Student: The target is a SnoaL-like polyketide cyclase from Chitinophaga: MNKEIVKRFNEAFLEKGDLQAFDEIISPDFINHTAMPGISKGKDGILQLYRDVIQPALPDLRIEIYDMIAEGDTVVTRKAIIGTLHAPFMGMPGNGQQVIIPTIDIVKLKDGKYMEHWAERHIQQASI

The starting design is a 63-residue minibinder: MSIEEKALKRLKNLKDFVEKNYDSPEIKELVKDFVDESEKIVYDNKGDEEKLKRMEEAWGLSF

Where do they meet?

Tutor: Mainly on the target's strands, which present I69, I104, W118 and E120, and on loop residues such as M90 and H122. The binder contributes three helices, a connecting loop and its tail. Every structure and binding outcome here is a prediction, with no measurement behind it.

Student: Is the F34L mutant predicted to be the better binder?

Tutor: No, predicted worse. F34, in helix 2, rests against target P102, T103, I104, E120, R121 and H122. With leucine, the complex cannot be modelled reliably. Presumably the smaller side chain cannot fill the ring's place.

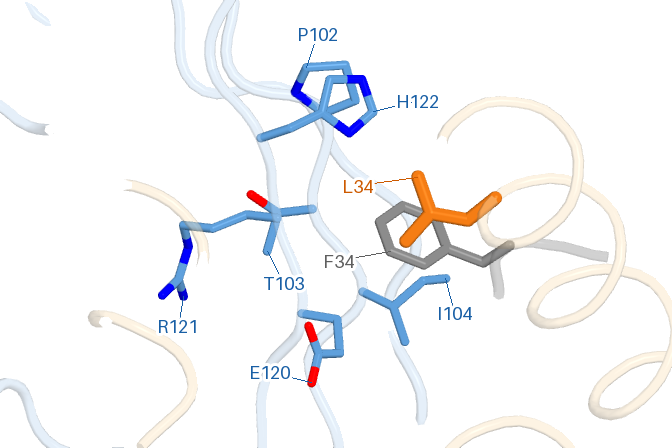
F34L beside target P102, I104, E120 and H122, with the old side chain gray, the new one orange and target residues blue. Only one of the repeated predictions is pictured each time, with dashes for its possible hydrogen bonds; the text counts only contacts that most of the models share.

Student: Y22D, E37M and E56K together would impair recognition of the target. True?

Tutor: True, predicted recognition suffers badly. The binder's loop residue Y22 packs and hydrogen-bonds with target T74, while E37 only grazes target H122 and E56 makes no lasting contact. The mutant has no dependable placement. Losing the tyrosine may matter, but the changes cannot be separated.

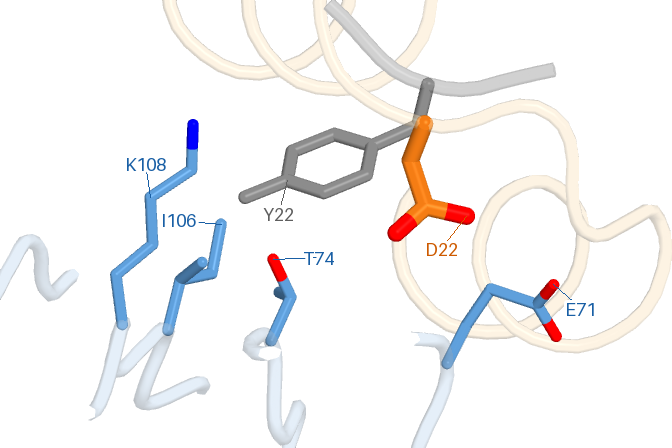
Y22D with target E71, T74, I106 and K108.

Student: For E37L alone, which way does binding move?

Tutor: Downward in the prediction, and the binding arrangement becomes uncertain. This helix 2 glutamate's faint contact with target H122 does not explain the loss.

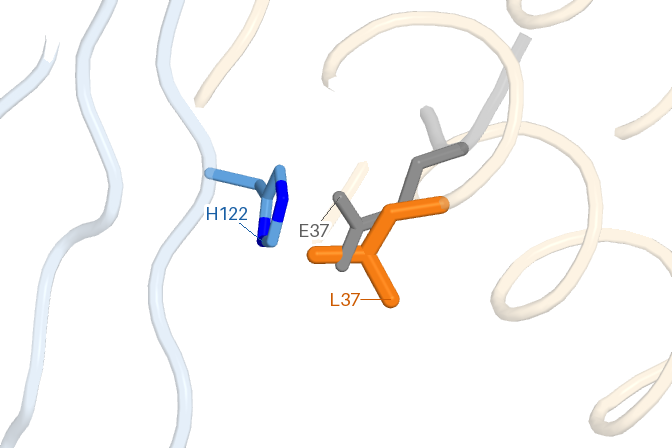
E37L with target H122.

Student: Does E57L make this a weaker binder?

Tutor: No, a stronger one is predicted. In helix 3, E57 lies against target M90 and hydrogen-bonds to the backbone of target G91. Leucine gives up that bond but keeps the packing, and a nonpolar side chain plausibly suits methionine better. Binder F63 also gains a backbone hydrogen bond with target R121. E57L enters the working design.

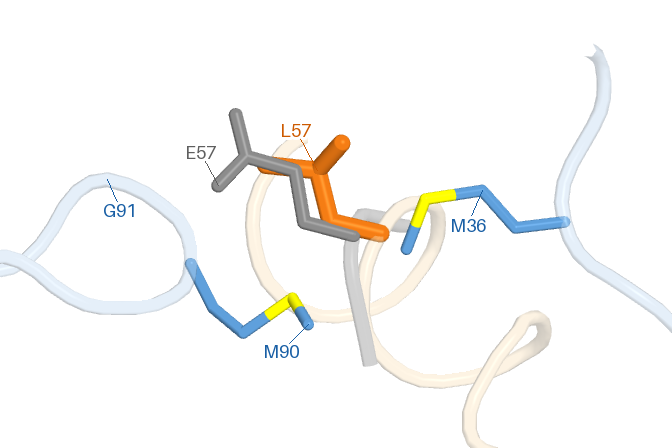
E57L with target M36, M90 and G91.

Student: Does D23N improve or worsen binding?

Tutor: Neither; it is predicted to be neutral. This loop aspartate sits near the like-charged target E71. Asparagine removes the charge and keeps the backbone hydrogen bond to E71, so the repulsion apparently costs little. D23 stays.

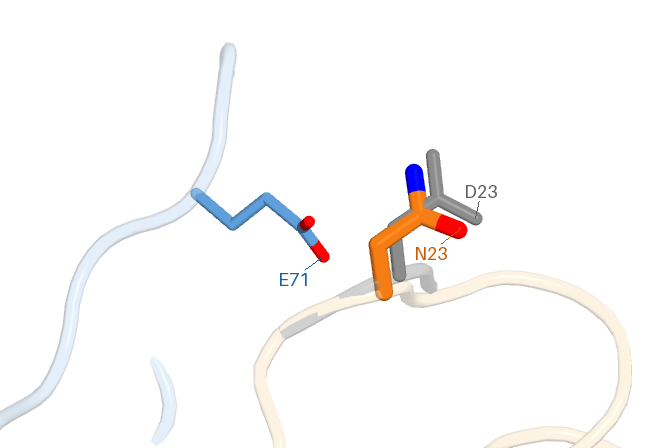
D23N with target E71.

Student: Does the E26G mutant hold on more tightly?

Tutor: Seemingly not; its modelled grip loosens. E26, in helix 2, leans on target I69, which glycine hardly reaches. Lost packing and glycine's tendency to destabilize helices could both contribute.

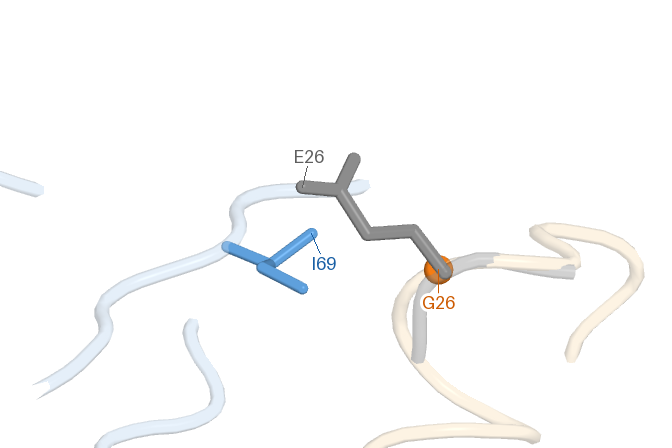
E26G with target I69.

Student: Is L14F predicted to bind better?

Tutor: Yes, predicted better. The binder's L14, in helix 1, packs only against target E120. Phenylalanine also reaches target I104, I106, W118 and A119, suggesting that the ring fills a largely hydrophobic patch. Elsewhere, binder E37 settles against target H122, and binder W59 meets target T34 and hydrogen-bonds to target E120. The working design takes L14F.

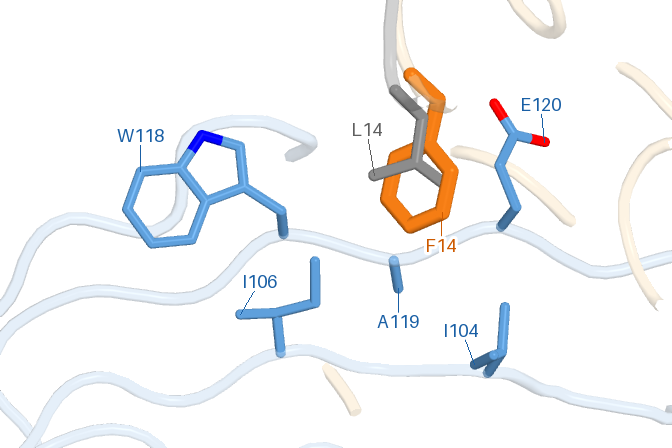
L14F with target I104, I106, W118, A119 and E120.

Student: S62G would impair recognition. True?

Tutor: Not true; predicted recognition stays steady. S62, in the tail, hydrogen-bonds to target N32 and packs against target I46, whereas glycine just brushes that area. Binder A58 picks up packing with target R121, perhaps compensating. We keep serine, though it seems dispensable.

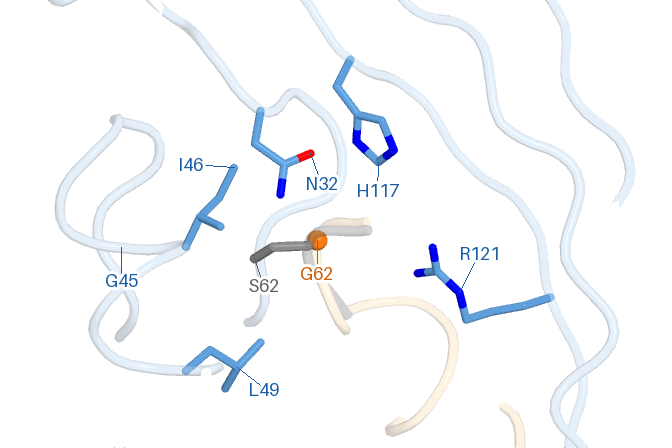
S62G with target N32, I46, L49, H117 and R121.

Student: In which direction do W59N and F63I together move binding?

Tutor: Upward: predicted binding improves. At the end of helix 3, asparagine gives up tryptophan's contact with target T34 and hydrogen bond to target E120, but still packs against E120 and bonds to the target's R121 backbone. At the tail's tip, isoleucine keeps target L14, I54 and I81 and the backbone bond to target K79, losing target F9, Y50 and the R121 bond. Binder L61 trades target I101 for I54. Smaller side chains may seat the tail more comfortably, though neither change can be credited alone. Both carry forward.

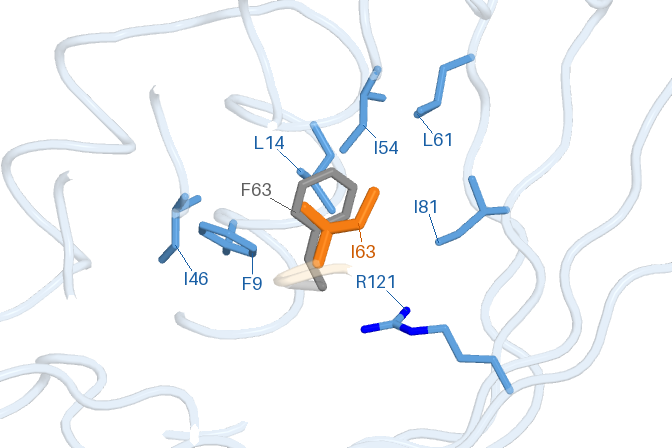
F63I with target F9, L14, I54, I81 and R121.

Student: Do F14L, E26K and L30M together weaken the binder?

Tutor: Yes, it is predicted to be weaker. Leucine at binder position 14 retreats to target E120 alone. In helix 2, K26 still rests on target I69, and M30 adds target V76 to leucine's contacts with target D67, I69, R78 and I104. Binder Y22 loses target I106. Undoing the favorable L14F is the likeliest cause, though this mutant does not isolate it.

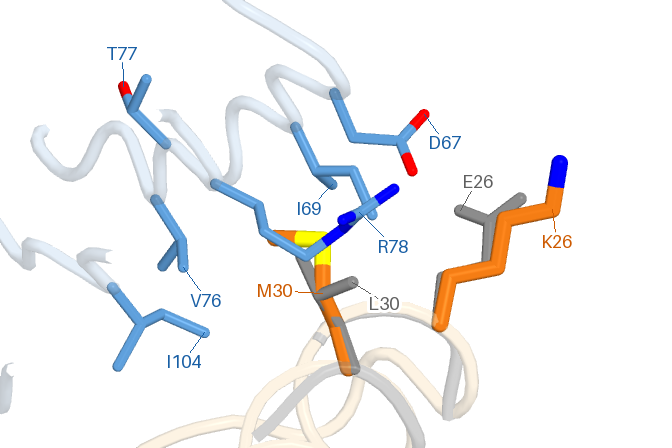
L30M and E26K with target D67, I69, V76, R78 and I104.

Student: Does R54Q help or hurt?

Tutor: Neither, by the prediction. R54, in helix 3, lies against target M92. Glutamine keeps that contact and adds packing and a hydrogen bond at the target's G91 backbone. An exposed hydrogen bond may merely replace one with water. The working design is unchanged.

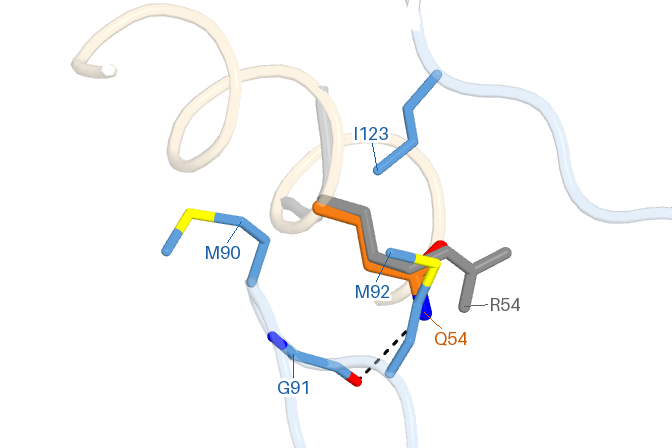
R54Q with target M90, G91, M92 and I123.

Student: Does K51F tighten the hold?

Tutor: Seemingly not; the predicted grip stays similar. K51, in helix 3, has no persistent target contact, and phenylalanine only skims target I123, probably too lightly to matter. Lysine stays.

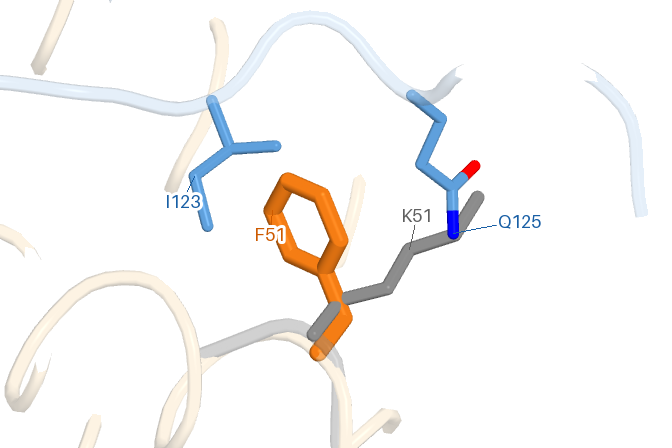
K51F with target I123 and Q125.

Student: Is F17Q predicted to be the better binder?

Tutor: No, predicted comparable, so it is not adopted. F17, in helix 1, packs against target I106 and W118, and glutamine retains only W118. Binder Y22 also loses target I106, while binder R54 gains target I123. The ring appears optional here.

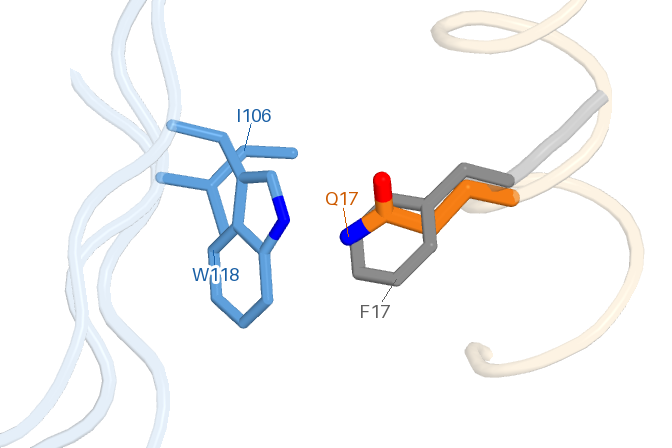
F17Q with target I106 and W118.

Student: R54L, A58V and N59H together would impair recognition. True?

Tutor: Not true; recognition is expected to hold steady. Along helix 3, L54 adds target M90 and I123 to M92, and V58 adds target I101 to I123. H59 loses asparagine's packing against target E120, though backbone bonding with target R121 persists at both 58 and 59. Gains and losses may cancel, and none of these changes is kept.

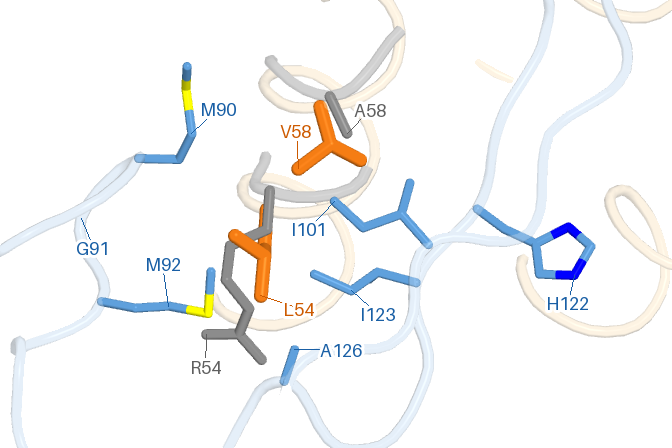
R54L and A58V with target M90, M92, I101 and I123.

Student: Which way does F17H shift binding?

Tutor: No shift is predicted. Like glutamine, histidine keeps target W118 and lets go of target I106, again suggesting that this position tolerates polar side chains. F17 remains.

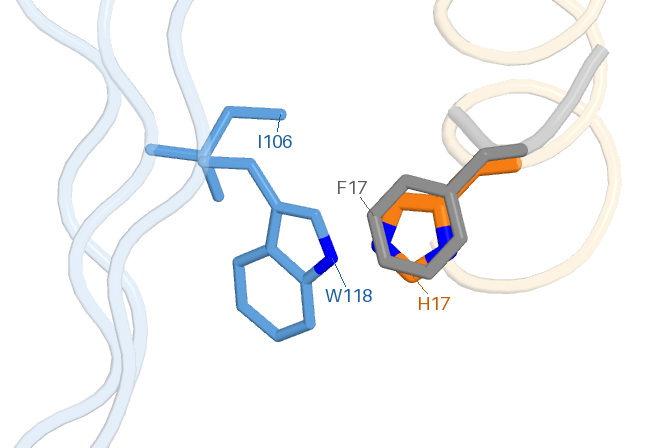
F17H with target I106 and W118.

Student: Does F34Y make the binder weaker?

Tutor: Yes, much weaker in the prediction. Tyrosine hydrogen-bonds to target H122 and to the backbones of target P102 and E120, but loses phenylalanine's packing against target R78 and R121. Binder S62 also leaves target I46, while binder I27 gains target E71. The hydroxyl may crowd a snug pocket or be costly to bury despite its bonds. Taken with F34L, this suggests a close fit for phenylalanine.

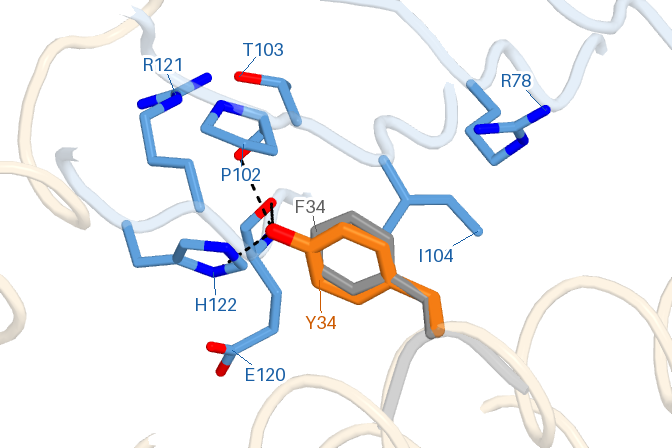
F34Y with target R78, P102, I104, E120, R121 and H122.

Student: Does Y22G improve or worsen binding?

Tutor: It worsens predicted binding. Tyrosine covers target E71, T74 and I106 and hydrogen-bonds to T74. Glycine holds none of these, and binder D23 loses its backbone bond to target E71. The ring likely anchors this loop, which also fits the earlier mutant containing Y22D.

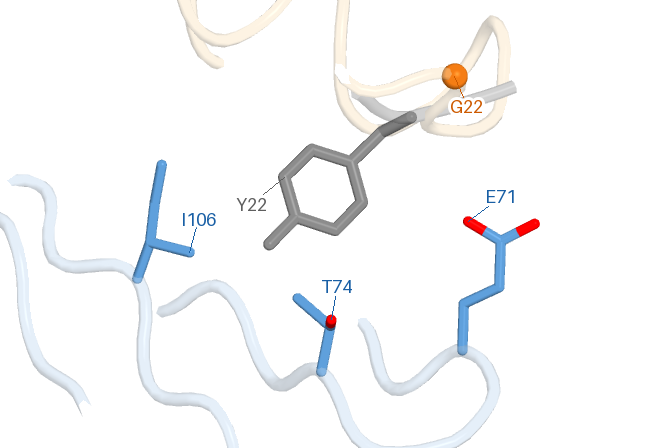
Y22G with target E71, T74 and I106.

Student: With E29K, K51F and R54Q together, does the binder hold on more tightly?

Tutor: Seemingly yes; the modelled grip tightens. F51 now packs against target I123, and Q54 adds target G91 to M92, again with a hydrogen bond. Position 29, in helix 2, has no stable target contact as either residue. Binder I27 gains target E71 and binder A58 gains target M90, while binder D23 and S24 lose their backbone bonds to E71. K51F and R54Q each look neutral alone, so the gain could come from their pairing, an indirect effect of E29K, or both. All three join the working design.

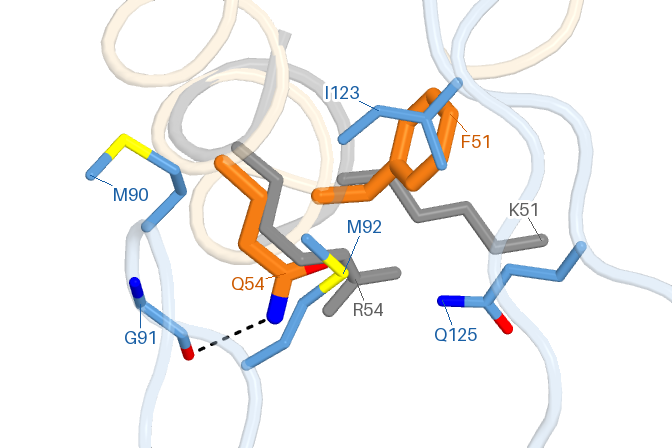
R54Q and K51F with target M90, G91, M92, I123 and Q125.

Student: Which design comes out best overall?

Tutor: That one, carrying L14F, E29K, K51F, R54Q, E57L, W59N and F63I. It is predicted to bind far better than the start, with a confidently modelled interface.

Its sequence is: MSIEEKALKRLKNFKDFVEKNYDSPEIKKLVKDFVDESEKIVYDNKGDEEFLKQMELANGLSI

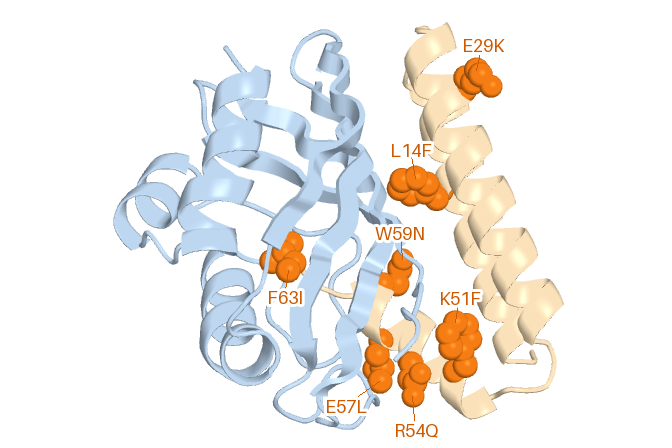
The final complex, with the target pale blue, the binder pale orange and side chains that differ from the start as orange spheres.

Student: So what does this target want from a binder?

Tutor: The predictions favor phenylalanine at binder positions 14 and 34, on the strand surface around target I104 and E120, and tyrosine at 22, against target T74. They favor leucine at 57 beside target M90, and the smaller pair N59 and I63, with the tail reaching target L14, I54 and I81. Binder K29, F51 and Q54 are favored as a set, while positions 17, 23 and 62 tolerate the substitutions tried.

They argue against leucine or tyrosine at binder position 34, leucine at 37, and glycine at 22 or 26. Extra hydrogen bonds alone bring no assured gain; what the predictions seem to reward most is a nonpolar side chain sized to its patch of target.